# A nanobody against a DUF3024 domain-containing protein

The surface covered by this nanobody, on a DUF3024 domain-containing protein from Larkinella punicea, combined a hydrophobic patch, a glutamate and an arginine on one strand, and several loops, including the C-terminal tail. The binder met it mainly through CDR3, with CDR1 on the patch and CDR2 at the tail.

Target sequence: MPMDILTTVDIIEIMENYIEKVRPPENIRKQLDLSYRIEDQSVILTEIRPIWNNPSESAEYSYAKATFIKSKNVWKIFWLRANLKWYSYEPMPEVSTLKEFLEIIDEDDYHCFKG

Starting nanobody: QVQLVESGGGLVQAGGSLRLSCAVSGRTFSYLGMGWFRQAPGKEREFVAGISGSGSSTYVADSAKGRFTISRDNAKNSVYLQMDSLKPEDTALYYCAAVYTSSRYIIRSPSGYNYWGQGTQVTVSS

Predicted structure:
Amino acid sequence: MPMDILTTVDIIEIMENYIEKVRPPENIRKQLDLSYRIEDQSVILTEIRPIWNNPSESAEYSYAKATFIKSKNVWKIFWLRANLKWYSYEPMPEVSTLKEFLEIIDEDDYHCFKG
Amino acid sequence: QVQLVESGGGLVQAGGSLRLSCAVSGRTFSYLGMGWFRQAPGKEREFVAGISGSGSSTYVADSAKGRFTISRDNAKNSVYLQMDSLKPEDTALYYCAAVYTSSRYIIRSPSGYNYWGQGTQVTVSS
Repeated sequence: MPMDILTTVDIIEIMENYIEKVRPPENIRKQLDLSYRIEDQSVILTEIRPIWNNPSESAEYSYAKATFIKSKNVWKIFWLRANLKWYSYEPMPEVSTLKEFLEIIDEDDYHCFKG
Repeated sequence: QVQLVESGGGLVQAGGSLRLSCAVSGRTFSYLGMGWFRQAPGKEREFVAGISGSGSSTYVADSAKGRFTISRDNAKNSVYLQMDSLKPEDTALYYCAAVYTSSRYIIRSPSGYNYWGQGTQVTVSS
């Protein structure tokens, strides 16, 4: 179920500002960039790299997810393991705001999101 | 353009040690995942060890686990492979490789790396 349009506009503003802050330098963005997508109730952080066998095309590789739980008014935090499945981020499974999620991603205290 | 130059290879007796270095040009080293590969005559290039951009994640191939250690120094734009307890089957041309990525997962396939050095020869005598 997709989020309503007003909530989505707020999420986009937060995520656009975040990505501009953390993106790689412009001169390497064709080889490595960061982005996000919104799917249903989730915001997913992605890394963009050229496709191995077709370097004129790029693929997105997910590394973090926050899912909004409307009934609890919280965001659940997930990380992606090598089997390509989402697992709850056990050190802090829930946060109250999307900005708190982004702070956790930047801190990466347990090396779950980036290397 | 990223350029990689390996050094530290040579001839060593079985049981000995060598330290390989890979110097990386440019100002974007911290965005590069790094790997060491090796190729013996008549064999396919094989993964040896890899390290993430920050150095927080490493992986060593089973054939070298417990004997080889990968590390990096982002201030010196360098990656190292410490090779201990060397065996004749470690004899190969060793390549440093790089790819732009921020992933915590180490790429083990040669096709996943975009930049390669010329290699440094390691020869282990019995």

All structures and outcomes here were computational predictions, not measurements. Numbering is sequential along each chain. Every mutation was in the binder, and each variant was built on and compared with the current lead, initially the starting nanobody.

## S102T and S111K

Predicted affinity with S102T and S111K improved, and both were carried forward. Binder T102 kept serine's hydrogen bonds to target E47 and G115, and K111 still lay against target W52, although binder Y115 lost its bond to target Q31. The added methyl or the longer lysine may have improved packing, but neither was tested alone.

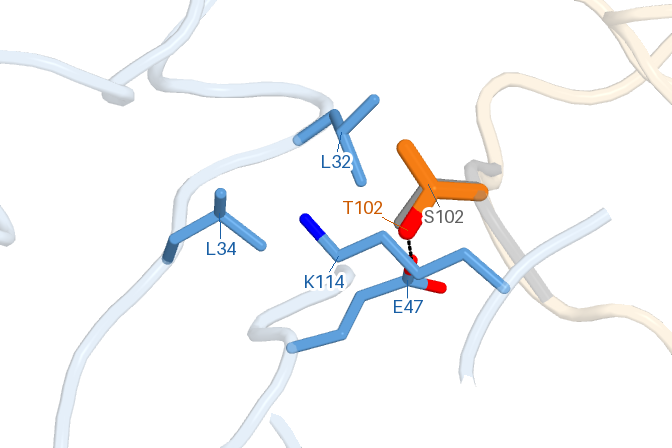
S102T near target L32, L34, E47 and K114, with the old side chain gray, the new orange and the target's residues blue. These views use one predicted model apiece and draw its polar contacts as dashes; the text goes by what most predictions agree on, which may be fewer bonds.

## S52Q and Y105E

When it came to S52Q and Y105E, predicted binding got far worse. Binder Q52 still touched target G115, but E105 retained only target A82, losing tyrosine's packing against L80 and R81 and its hydrogen bonds to the target backbone. Glutamate probably replaced that ring and hydroxyl donor poorly.

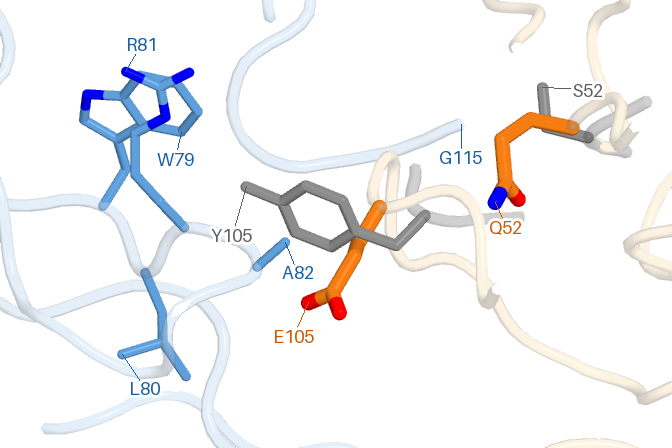
Y105E and S52Q with target W79, L80, R81, A82 and G115.

## Y100G and R104K

Under Y100G and R104K, the modelled interface became far weaker, and no reliable pose emerged. Glycine removed the ring that had covered target I28, Q31 and L32, while lysine lacked the guanidinium that had bonded to the backbone of target H111. Either loss could have mattered.

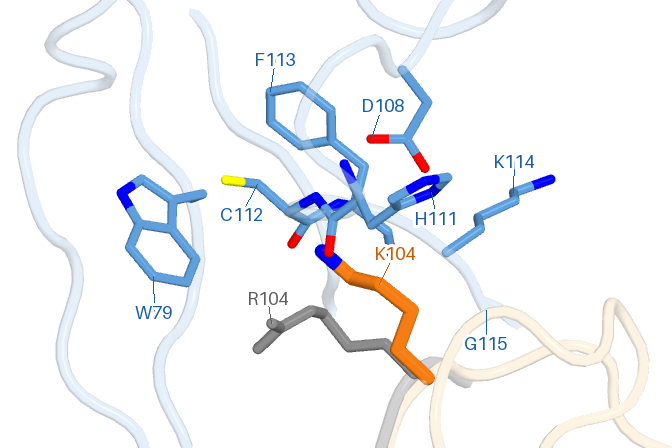
R104K laid onto the earlier design's pose, near target H111, C112 and K114.

## T102S and S103A

With T102S and S103A, the predicted complex seemed far more loosely bound. Both positions hydrogen-bonded to target E47, and binder S54 gained bonds to target G115. However, binder S56 left target H111, and binder Y105 lost its bond to target L80, suggesting that small changes here spread across the interface.

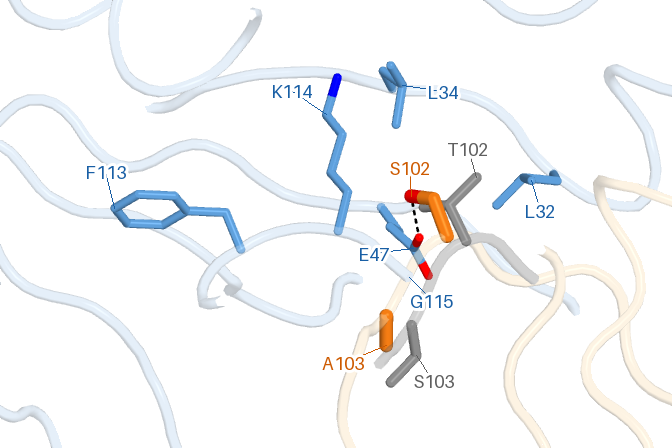
T102S and S103A near target E47, K114 and G115.

## S54H and T101K

Predicted affinity with S54H and T101K declined sharply, and the binder could not be placed confidently. Binder S54 had only grazed target G115, whereas T101 had hydrogen-bonded to target E47 and R49. A long, positive lysine plausibly fitted badly beside that arginine.

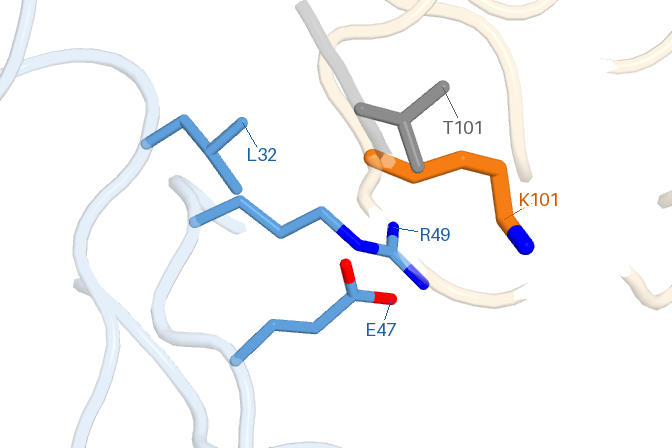
T101K beside target L32, E47 and R49.

## S56G and T102S

As for S56G and T102S, computed binding got much worse, leaving the pose uncertain. Glycine removed the side chain that had met target H111, and serine removed a methyl near target E47. Both variants carrying T102S fared badly, hinting at a preference for threonine without isolating it.

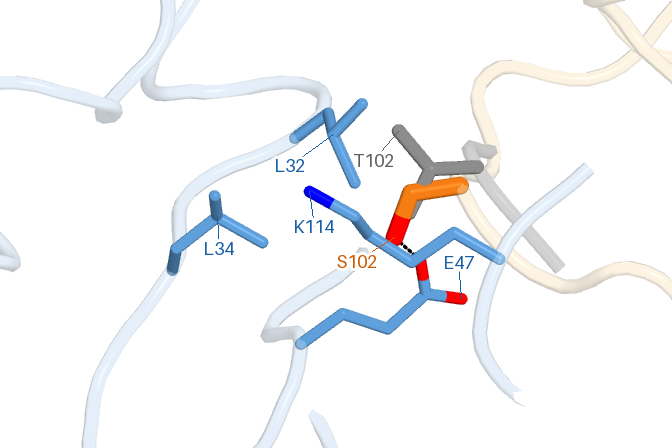
T102S among target L32, L34, E47 and K114.

## Y31P and S52P

Under Y31P and S52P, the predicted interface became much weaker, with no dependable pose. Binder Y31 had covered target P24, P25, I28 and L32, and S52 had touched target G115. The prolines removed an aromatic ring and a hydroxyl and may have distorted both loops.

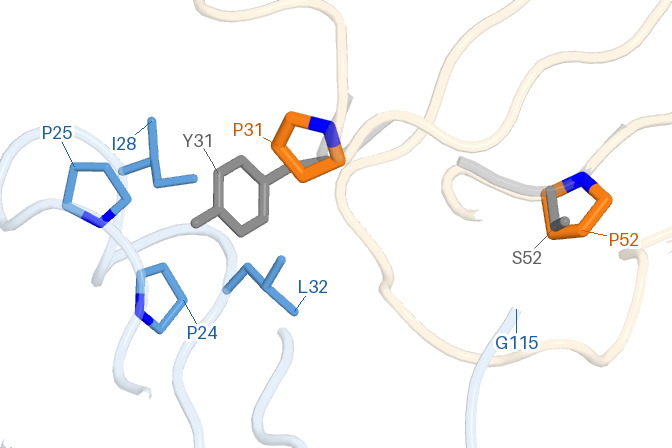
Y31P and S52P laid onto the earlier design's pose, with target P24, P25, I28, L32 and G115.

## S103H and Y115F

With S103H and Y115F, the modelled complex seemed far more loosely bound. Binder H103 reached target E47, R49 and Y61, while F115, like tyrosine, only brushed target Q31. Binder R104 stopped packing against target H111, but the contacts did not clearly explain so large a decline.

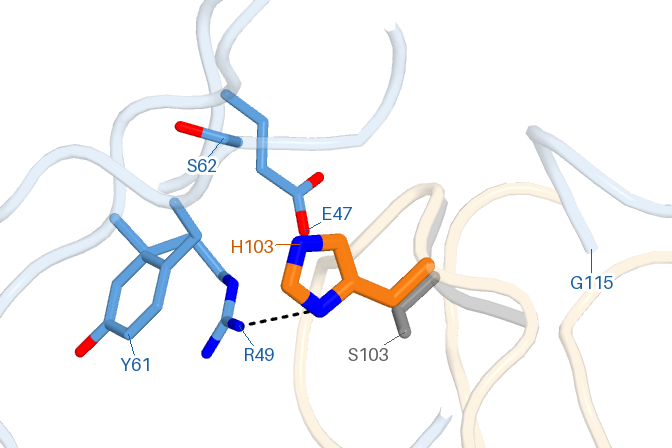
S103H near target E47, R49 and Y61.

## Y31D and S52P

Expected affinity with Y31D and S52P fell steeply, and the pose was unresolved. Aspartate put a charge where tyrosine had covered the target's hydrophobic patch, probably a costly exchange. Since S52P accompanied both mutations of binder Y31, it could also have explained both declines.

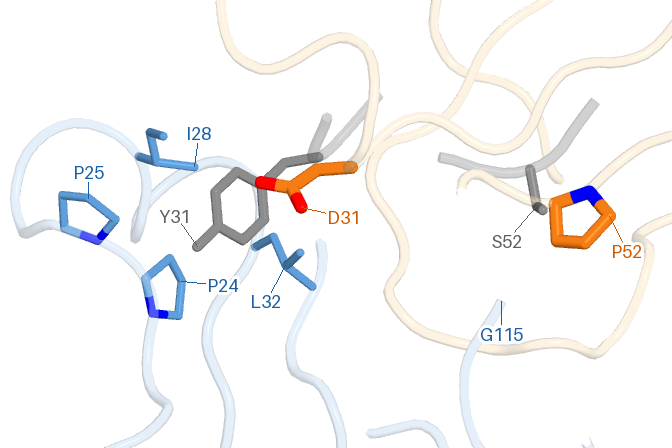
Y31D and S52P with target P24, P25, I28, L32 and G115.

## S103D and Y105G

When it came to S103D and Y105G, predicted binding got far worse. Neither new residue held a steady contact, the pose shifted, and binder T101 lost its bond to target R49. Removing tyrosine may have released an anchor on target L80 to A82, though aspartate's charge could also have contributed.

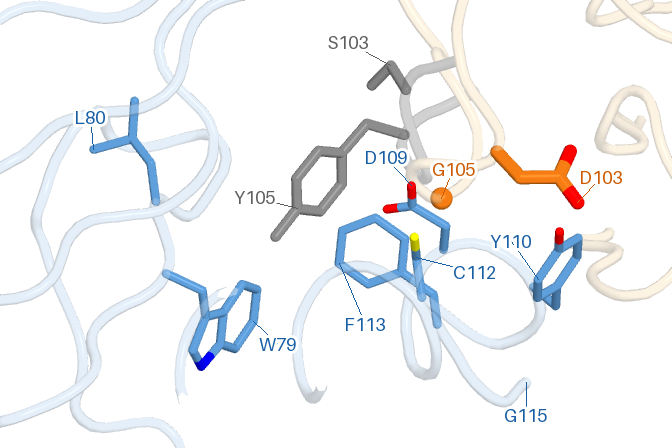
Y105G and S103D near target W79, L80, F113 and G115.

## S54N and Y115R

Under S54N and Y115R, the predicted interface became stronger, making this variant the current lead. Binder N54 rested against target G115, which serine had only grazed, perhaps reflecting asparagine's longer reach. Binder R115 hardly touched target Q31, but its neighbour N114 gained a hydrogen bond there. Either mutation could have been responsible.

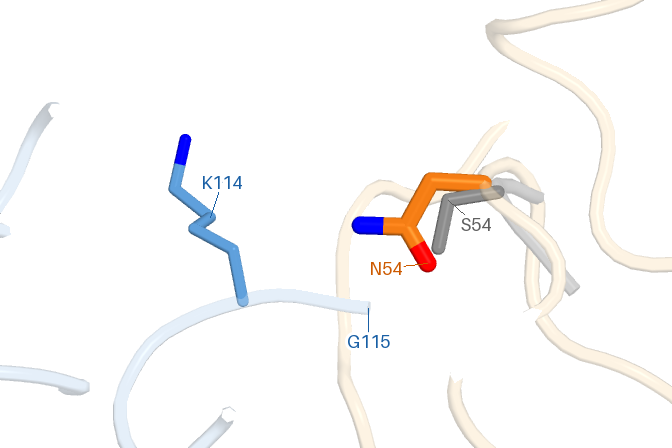
S54N beside target K114 and G115.

## R104F and R115N

With R104F and R115N, the computed complex seemed much more loosely bound. Binder F104 found packing against target W79 and F113 but could not supply arginine's hydrogen bond to target H111. Binder N114 also lost its bond to target Q31. The new aromatic contacts apparently did not repay these polar losses.

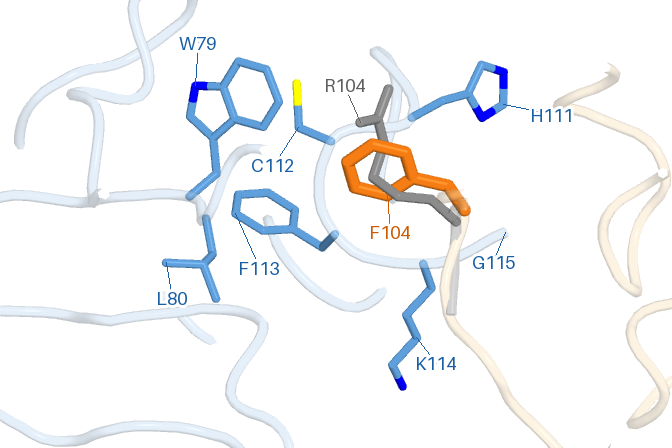
R104F among target W79, H111, C112, F113 and K114.

## I107P and K111P

Predicted affinity with I107P and K111P declined. Binder P111 still met target W52, but P107 lost isoleucine's faint contact with target R49, and binder R104 came away from target K114. The prolines may have constrained CDR3 unfavorably.

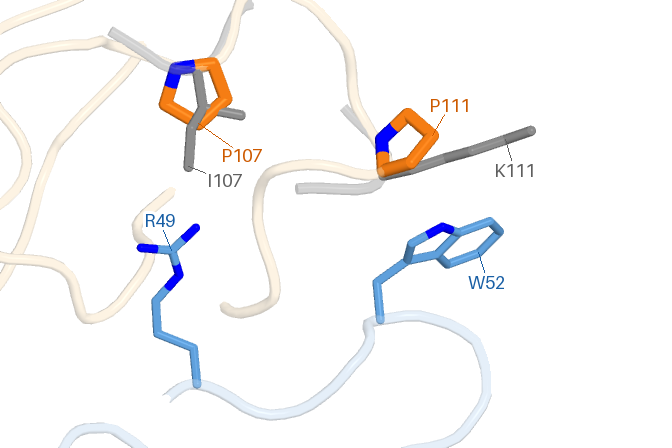
K111P and I107P with target R49 and W52.

## S52N and Y100Q

As for S52N and Y100Q, modelled binding got far worse, without a trustworthy pose. Glutamine, like glycine earlier, probably could not replace the ring against target I28 and L32. Asparagine also added bulk where binder S52 had met target G115.

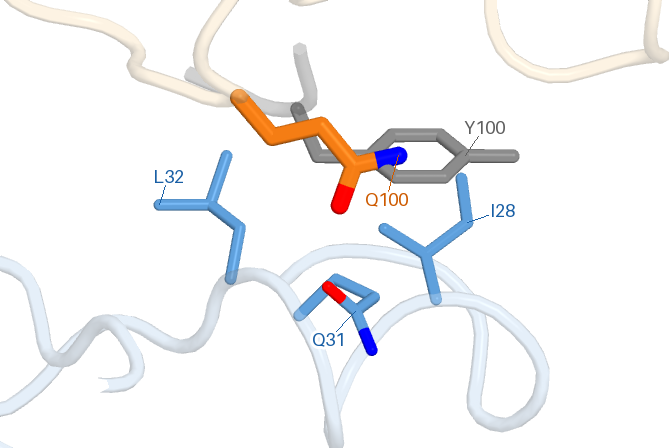
Y100Q beside target I28, Q31 and L32.

## T101W and N114Y

Under T101W and N114Y, the predicted interface became far weaker, and the binder's placement was doubtful. Bulky aromatics replaced small residues that had hydrogen-bonded to target E47, R49 and Q31. Tryptophan, like lysine, may have been too large for binder position 101.

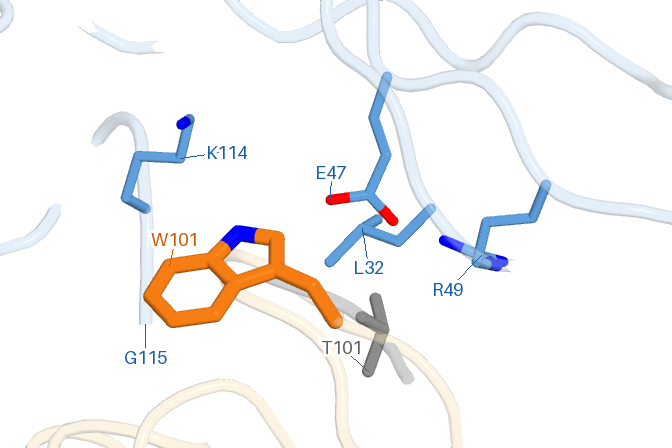
T101W laid onto the earlier design's pose, near target L32, E47 and R49.

## R104D and K111D

With R104D and K111D, the modelled complex seemed far more loosely bound, and no convincing pose was found. Short, negative aspartates probably could reproduce neither arginine's bond to the backbone of target H111 nor the packing against target W52.

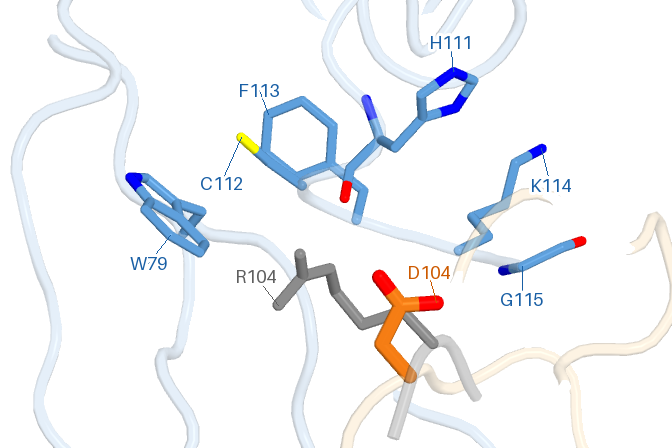
R104D near target W79, H111, C112 and K114.

## The final design

The best design carried S54N, S102T, S111K and Y115R. It was predicted to bind far better than the start, with a confidently modelled interface.

Final sequence: QVQLVESGGGLVQAGGSLRLSCAVSGRTFSYLGMGWFRQAPGKEREFVAGISGNGSSTYVADSAKGRFTISRDNAKNSVYLQMDSLKPEDTALYYCAAVYTTSRYIIRSPKGYNRWGQGTQVTVSS

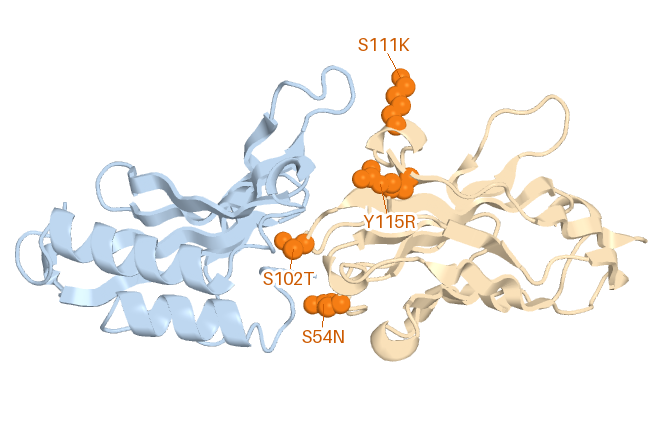
The whole final complex, with the target pale blue, the binder pale orange and side chains that differ from the start as orange spheres.

## What this target wants from a binder

Because mutations came in pairs, preferences at single positions remained inferences. The predictions favored aromatic rings at binder positions 31 and 100, covering the hydrophobic patch around target I28 and L32. At the centre, they favored threonines at binder 101 and 102, compact hydrogen-bonding partners for target E47, followed by a small serine at 103. Binder R104 and Y105 supplied large side chains that both packed and hydrogen-bonded to the target backbone, at H111 and at L80 and A82 respectively.

Around this core, the predictions favored small polar residues at binder 52, 54 and 56 along the target's tail, binder K111 against target W52, and binder N114 and R115 near target Q31. They disfavored variants that removed the core tyrosines, enlarged positions 101 or 103, or introduced acids, glycines or prolines into the contacting loops. New contacts did not reliably compensate for losing established ones.